# Editing a nanobody against a Deinococcus DUF402 protein

The surface this nanobody covers on the Deinococcus DUF402 domain-containing protein has three parts: a cluster of acidic side chains beside exposed nonpolar strand residues, a largely aromatic patch, and the N-terminal stretch of the chain.

Target sequence: MATLAHPVKVERHDVPGRQHHTNTGVRPVHTYHRTPHGLYVARTFAGHPRIRHWQAHLLPGLNLVACRYDFHGRREHDYYLDVATITDAGDVWEVRDLYLDLIVHDGLMAEIVDTDELVASRAEGFIGECEALRAVQVAHDTLSGLARARYSLNDWLATRGVRLHWHEWSLLSR

Starting nanobody: DVQLQESGGGLVQAGGSLRLSCAASGSTSGIHKWGWWRQAPGKEREFVARIYFDGDTHLADSVKGRFTISIDSAENTLALQMNRLKPEDTAVYYCFAYDGRYYWGQGTQVTVSS

Predicted complex (target, then binder):
Amino acid sequence: MATLAHPVKVERHDVPGRQHHTNTGVRPVHTYHRTPHGLYVARTFAGHPRIRHWQAHLLPGLNLVACRYDFHGRREHDYYLDVATITDAGDVWEVRDLYLDLIVHDGLMAEIVDTDELVASRAEGFIGECEALRAVQVAHDTLSGLARARYSLNDWLATRGVRLHWHEWSLLSR
Amino acid sequence: DVQLQESGGGLVQAGGSLRLSCAASGSTSGIHKWGWWRQAPGKEREFVARIYFDGDTHLADSVKGRFTISIDSAENTLALQMNRLKPEDTAVYYCFAYDGRYYWGQGTQVTVSS
């Protein structure tokens, strides 16, 4: 399985500076809010052909970044869950993306993706055994939890004592 | 299902450039990631580059700094810009898309002469 492997993607959120440092550039952030469960972030995808906005909750206690994307035209999914190690250093939040993600069609189904990238990256030593095990455990626990909650993200999160609030997309266009 | 149609391959001298294109049709709204693999004669298939639905990218170390992957939204087309080509870049280049399953194009030949 040559070359599916890649280093762990590390992103940073500069909360006072309102900047999201991604592997493809620094993006201005419309809003950060600290929440009881982590950090809320919302920003635009300026110039992107299919995505207008993104909002997310960084959830260190669940090892998840719960995302919503505002698509041009047909919505491709209701939620996107990144499996991640999240470090809250106050002014700066660091997100280590652990390869596995869940695509959630709320109330209907969910799917784990990018298992091939995790396996390849572990084989090449880009991720250690402990973090790789965490990624698998979190992804499976999340999928099983969603299944028990009939694939309602809000209902599953409620069983974990978590309630997420999302902004209306129209408020992010200003 | 996703259908992929590649174009842009050909013969080029070392140091030159080529731009490959991959047009996607069918049920394309669910594509999570897509990109390029290549296969040289007698060698295993090798990852080249991929781009995710949100614009995140990964390139193989052997092509980093020389190749750029992008999406042309106006044409629903994946592109691979290949600069400073070397003879070792000679291969059949395959476009792929992934929506939970992998779909592959027919391949396009790139030949880099010294």

Numbering is sequential along each chain, with no antibody scheme. At the start, binder K33 and R50 form salt bridges within the acidic cluster of target D114, D116 and E117. Binder F53 sits in the aromatic patch, while binder F47 and H58 lie along the N-terminal stretch. All structures and binding outcomes here are computed, and none is measured in a laboratory.

Each trial edits the baseline, meaning the best design so far.

## Trial 1: H32Y/H58Y

Binder H32 in CDR1 touches target Y80 and V113 and hydrogen-bonds to D114, while H58 in CDR2 rests against target H6. Making both tyrosine is computed to be unfavorable, so the baseline stays.

Y32 hydrogen-bonds to target Y80, D101 and D114 and reaches I103. Y58 still meets target H6, and binder Y98 gains a hydrogen bond to target E111. These richer contacts do not explain the loss, and either edit could be responsible.

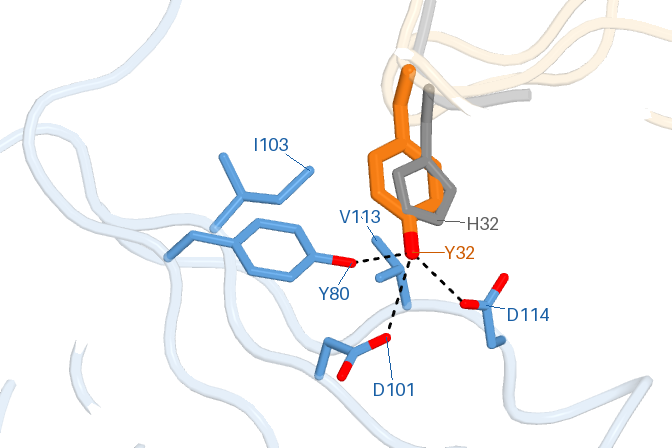
H32Y near target Y80, D101, I103, V113 and D114, with the old side chain gray, the new one orange and target residues blue. These views use one predicted model apiece and draw its polar contacts as dashes; the discussion ignores those that don't recur across predictions.

## Trial 2: H32Y/Y98A

Binder H32, beside target Y80, V113 and D114, again becomes tyrosine, while CDR3 residue Y98, which leans on target V113, shrinks to alanine. The pair scores above the starting design and becomes the baseline.

Y32 lies against target I103, V113 and D114 and keeps the D114 hydrogen bond, whereas A98 makes no lasting contact. Binder Y52 gains a hydrogen bond to target D114, and H58 bonds to the backbone of target T3 and L4, although binder W37 and R50 lose some packing. The larger ring at position 32 may cover the nonpolar strand residues better, but this trial cannot divide the credit.

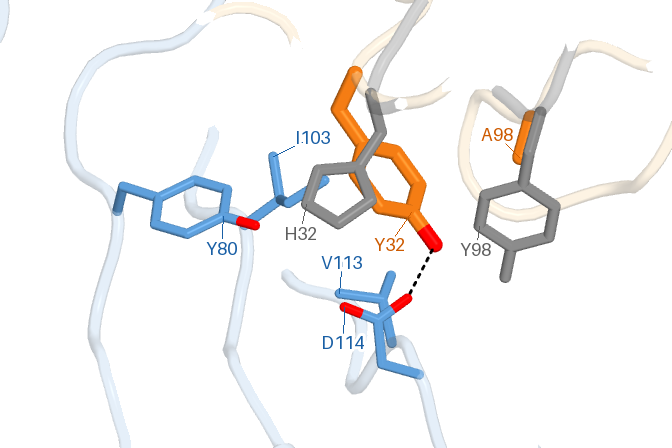
H32Y/Y98A with target Y80, I103, V113 and D114.

## Trial 3: Y52L/F53Y

In CDR2, Y52 hydrogen-bonds to target D114 and E117, and F53 nestles among target I51, Y69, F71, H77 and Y80. Predicted binding is far weaker with leucine and tyrosine in their places, and both edits are dropped.

L52 has no stable partner, and Y53 loses target Y69, H77 and Y80. Leucine cannot hydrogen-bond to the acids, and the added hydroxyl at 53 may fit the aromatic patch poorly.

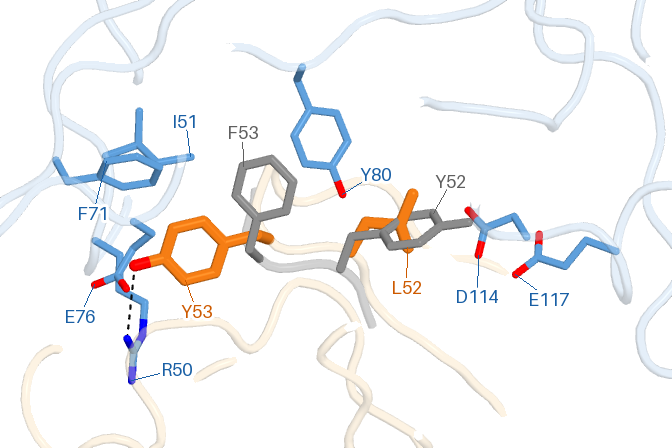
Y52L/F53Y with target I51, F71, Y80, D114 and E117.

## Trial 4: K33R/R50K

Binder K33 in CDR1 pairs with target D114, D116 and E117. Binder R50 in CDR2 pairs with target E117 and hydrogen-bonds to H6. Exchanging lysine and arginine gives a predicted loss, leaving the baseline as it is.

The salt bridges survive, but K50 lacks the H6 bond, and binder H58 loses its bonds to the backbone of target L4 and A5. Side-chain shape apparently matters beyond charge at one or both positions.

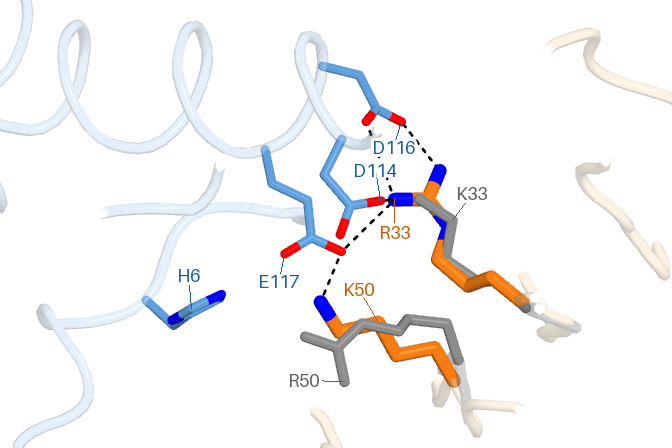
K33R/R50K with target H6, D114, D116 and E117.

## Trial 5: D56V/Y102K

Binder D56 in CDR2 forms a salt bridge with target K9 and a hydrogen bond with N23, and Y102 in CDR3 hydrogen-bonds to target D116. The variant is expected to be a much weaker binder and is set aside.

V56 holds neither partner. K102 forms a salt bridge with target D116, but binder K33 loses its own, and H58 loses backbone bonds to target T3 and L4. Plausibly, one edit removes a useful charge pair while the other merely replaces an existing one.

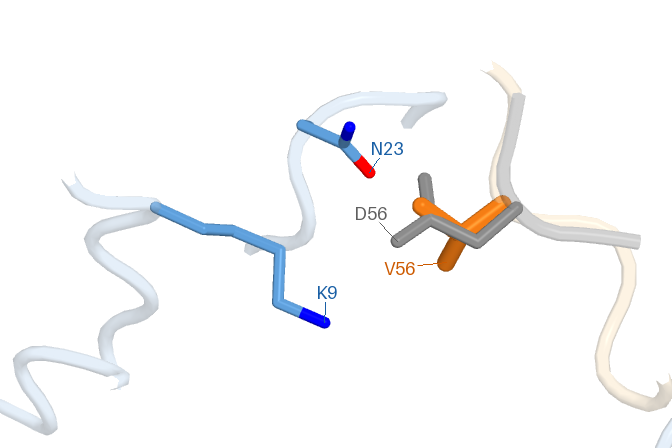
D56V with target K9 and N23.

## Trial 6: Y32W/F53V

Binder Y32 covers target I103, V113 and D114, and F53 occupies the aromatic patch. Enlarging the first and shrinking the second brings a large predicted loss, so neither edit is kept.

The variant cannot be placed reliably on the target, which leaves its contacts unknown. Valine may be too small for the patch, but that is an inference from chemistry alone.

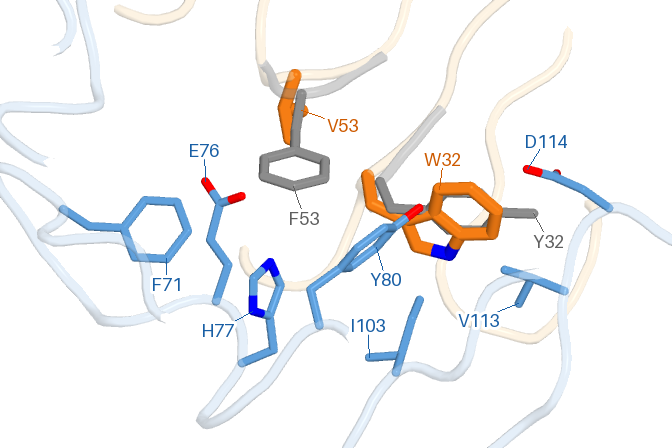
Y32W/F53V laid onto the baseline's pose, with target F71, H77, Y80, I103, V113 and D114.

## Trial 7: R50L

Binder R50 links to target H6 by a hydrogen bond and to E117 by a salt bridge. Leucine here scores below the baseline and is discarded.

L50 only grazes target L4 and E117. Binder W37 regains contact with target L4, but K33 loses target D116, and F47 and H58 lose hydrogen bonds to target T3. Arginine probably supplies a complementary charge and also helps seat the neighboring contacts.

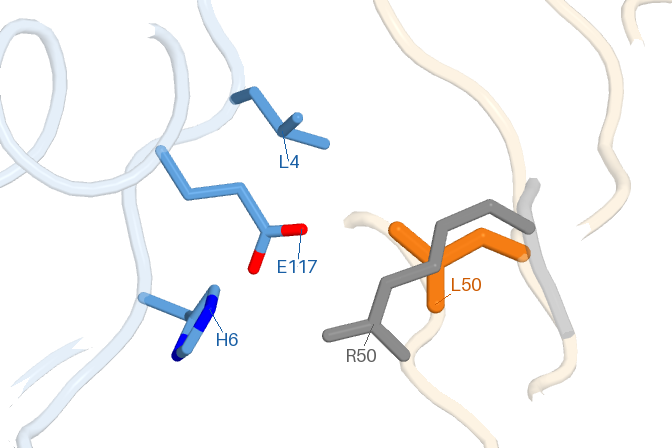
R50L with target L4, H6 and E117.

## Trial 8: Y52K

Binder Y52 hydrogen-bonds to target D114 and E117 and rests on D114. The change to lysine is computed to be favorable and is carried forward.

K52 forms salt bridges with target D101 and D114, while binder D56 loses its hydrogen bond to target N23. A flexible, positively charged side chain likely suits this acidic spot better than a neutral hydroxyl does.

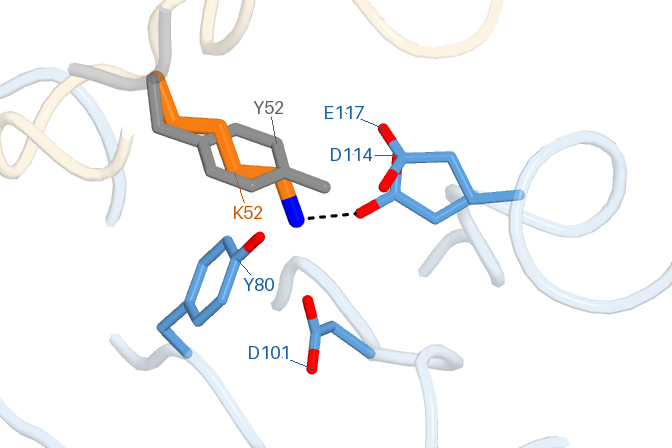
Y52K with target Y80, D101, D114 and E117.

## Trial 9: S29L/K52Y

Binder S29 in CDR1 just brushes target R74 and E76, while K52 bridges target D101 and D114. With leucine at 29 and tyrosine back at 52, predicted binding is weaker, and the baseline holds.

L29 settles against R74 and E76, and Y52 recovers its earlier hydrogen bonds. Binder R50 bonds to target H6, while D54 loses target Y69. Given trial 8, giving up the lysine's salt bridges is the likely cost.

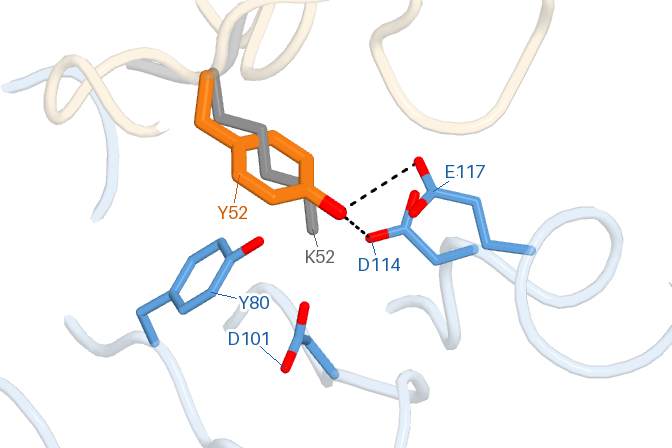
K52Y with target Y80, D101, D114 and E117.

## Trial 10: Y32W/G100S

Binder Y32 lies on target I103 and V113 and hydrogen-bonds to D114. G100 in CDR3 is only marginally in contact with target E111 and V113. The pair is computed to be unfavorable and is not retained.

W32 covers the same residues without the hydrogen bond, S100 hardly reaches E111, and binder D54 loses target Y69. The missing D114 bond is a reasonable suspect, though replacing a flexible glycine could also matter.

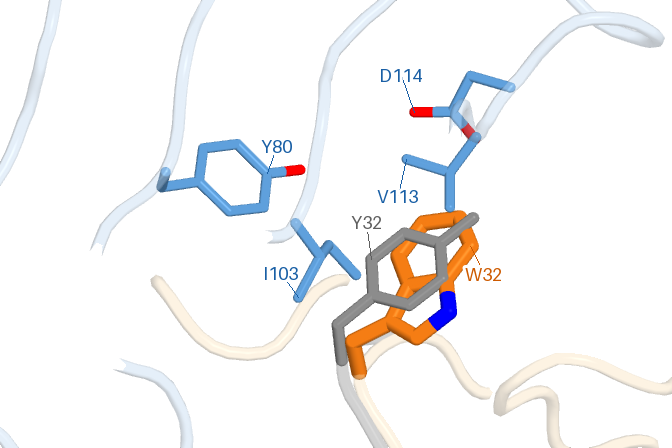
Y32W with target Y80, I103, V113 and D114.

## Trial 11: S29N

Binder S29 sits at the rim, in glancing contact with target R74 and E76. Asparagine leaves predicted binding about the same, so serine stays.

N29 makes fuller contact with R74, which seems to be worth little at this edge of the interface.

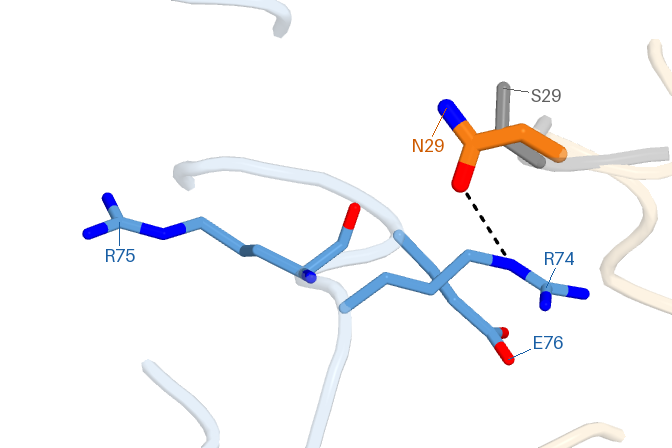
S29N with target R74, R75 and E76.

## Trial 12: T57I

Binder T57 in CDR2 has no persistent contact with the target. Isoleucine yields a predicted gain and joins the baseline.

I57 has no such contact either, so the interface does not explain the result. An effect on the local conformation between binder D56 and H58 is possible but speculative.

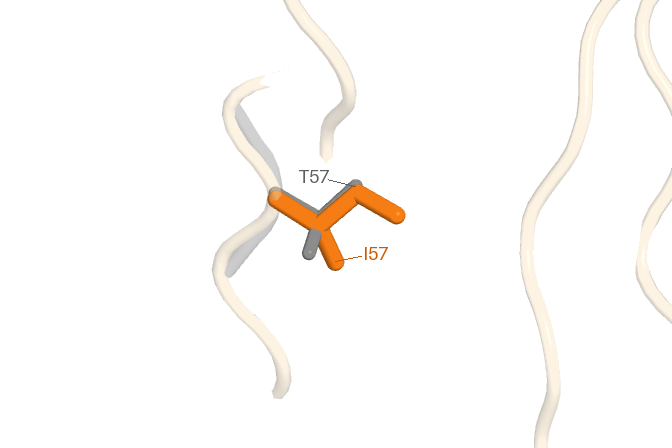
T57I, with no target residue close enough to be drawn.

## Trial 13: Y32H

Binder Y32 touches target I103, V113 and D114, with a hydrogen bond to the last. Restoring histidine scores below the baseline, and tyrosine remains.

H32 keeps the hydrogen bond and both nonpolar partners but no longer presses against D114. This single edit isolates a preference for tyrosine, probably because it combines broad coverage with the hydrogen bond that tryptophan lacks here.

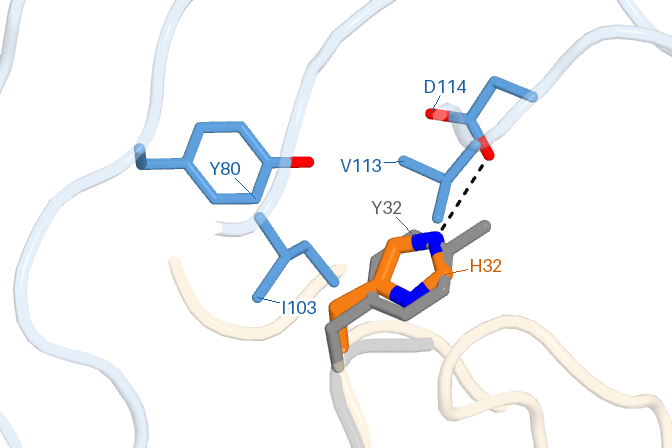
Y32H with target Y80, I103, V113 and D114.

## Trial 14: S29K

Binder S29, lightly touching target R74 and E76, becomes lysine. The computed effect is roughly neutral, and the edit is not adopted.

K29 lies against R74, putting like charges close together, and binder D54 loses target Y69. Added contact and repulsion may offset each other, or the position may simply matter little.

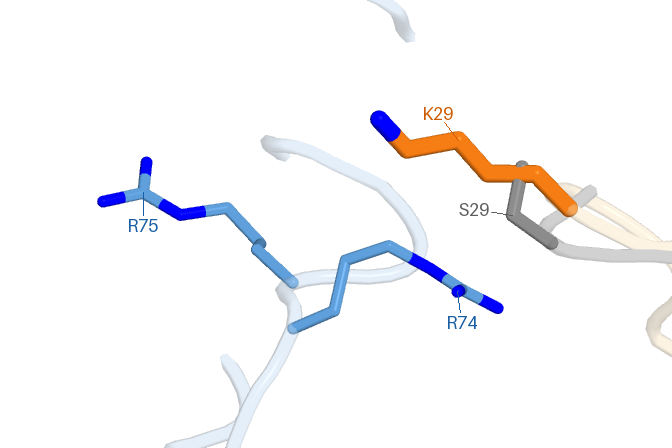
S29K with target R74 and R75.

## Trial 15: S29N

Asparagine again replaces binder S29 near target R74 and E76, now on the baseline carrying I57. The variant scores about level with that baseline, which is kept.

As before, N29 rests against R74, supporting the view that this position is tolerant.

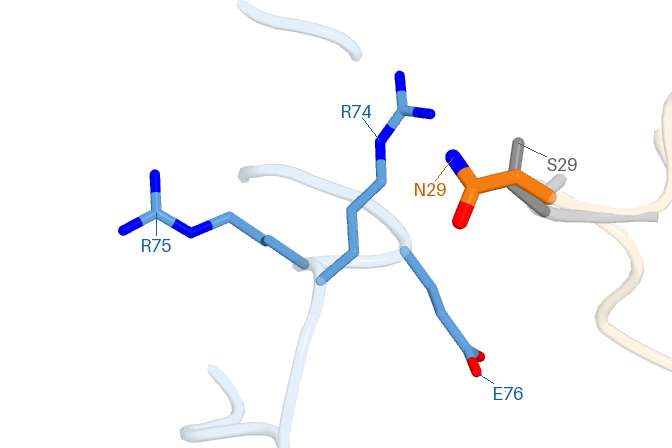
S29N beside target R74, R75 and E76.

## Trial 16: I31N/F53L

Binder I31 in CDR1 skims target E76, while F53 contacts target I51, Y69, F71, H77 and Y80. The predicted loss is large, and both edits are rejected.

N31 only brushes target R50 and E76. L53 touches those two and makes a backbone hydrogen bond to target H48, but of the ring's partners it keeps only F71. Binder Y32 also loses its packing against target D114. Leucine probably cannot fill the patch as a flat ring does, although I31N may share the blame.

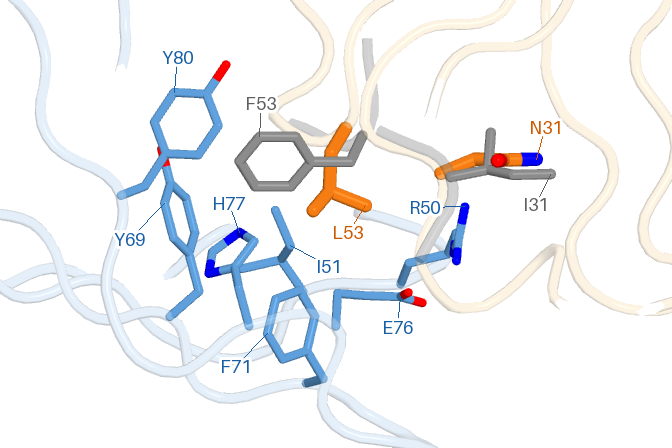
I31N/F53L with target R50, I51, Y69, F71, E76, H77 and Y80.

## Trial 17: H58Y

Binder H58 hydrogen-bonds to the backbone of target T3, L4 and A5 and lies against L4 and H6. The tyrosine variant is expected to be a weaker binder, so histidine stays.

Y58 touches A5 and H6 and keeps only the A5 bond. Binder F47 trades its hydrogen bond with target T3 for one with A2, binder A60 loses T3, and binder W37 gains L4. The bulkier ring seems to disturb the fit along the N-terminal stretch, which may also account for trial 1.

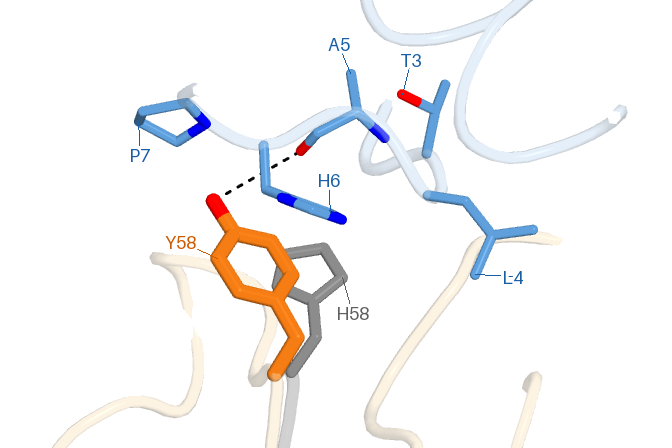
H58Y with target T3, L4, A5, H6 and P7.

## The final design and what the predictions favor

The best design carries H32Y/Y52K/T57I/Y98A, and its predicted binding is far stronger than that of the start, with a confidently modelled interface.

Final sequence: DVQLQESGGGLVQAGGSLRLSCAASGSTSGIYKWGWWRQAPGKEREFVARIKFDGDIHLADSVKGRFTISIDSAENTLALQMNRLKPEDTAVYYCFAADGRYYWGQGTQVTVSS

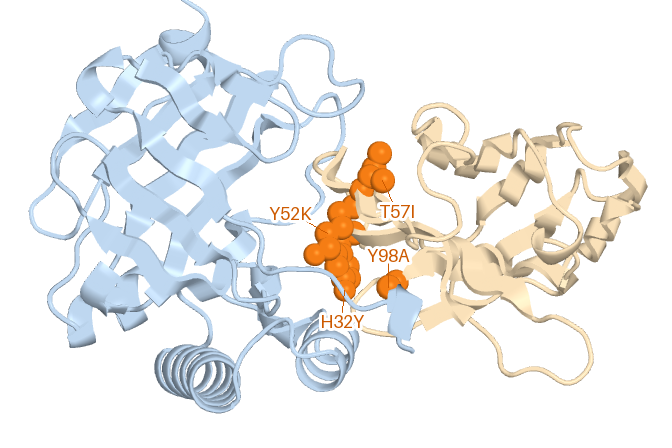
The final complex, with the target pale blue, the binder pale orange and the side chains of H32Y/Y52K/T57I/Y98A as orange spheres.

Against target D101, D114, D116 and E117, the predictions favor positive charge in particular places: binder K33, R50 and K52. Single edits support lysine over tyrosine at 52 and arginine over leucine at 50. Next to these acids, binder position 32 does best with tyrosine, which covers target I103 and V113 while hydrogen-bonding to D114.

The aromatic patch appears to want phenylalanine at binder position 53. Every variant replacing it shows a large predicted loss, though each carries a second edit. Along the N-terminal stretch, the predictions favor a compact histidine at binder position 58 that bonds to the target backbone. Binder D56 and Y102, facing target K9 and D116 respectively, look worth keeping, although they are only tested together.

The predictions argue against trading these polar contacts for aliphatic side chains, and against assuming that lysine and arginine, or different aromatic rings, are interchangeable. Extra contact at binder position 29 brings no predicted gain, whereas isoleucine at 57 is favored without any lasting contact with the target.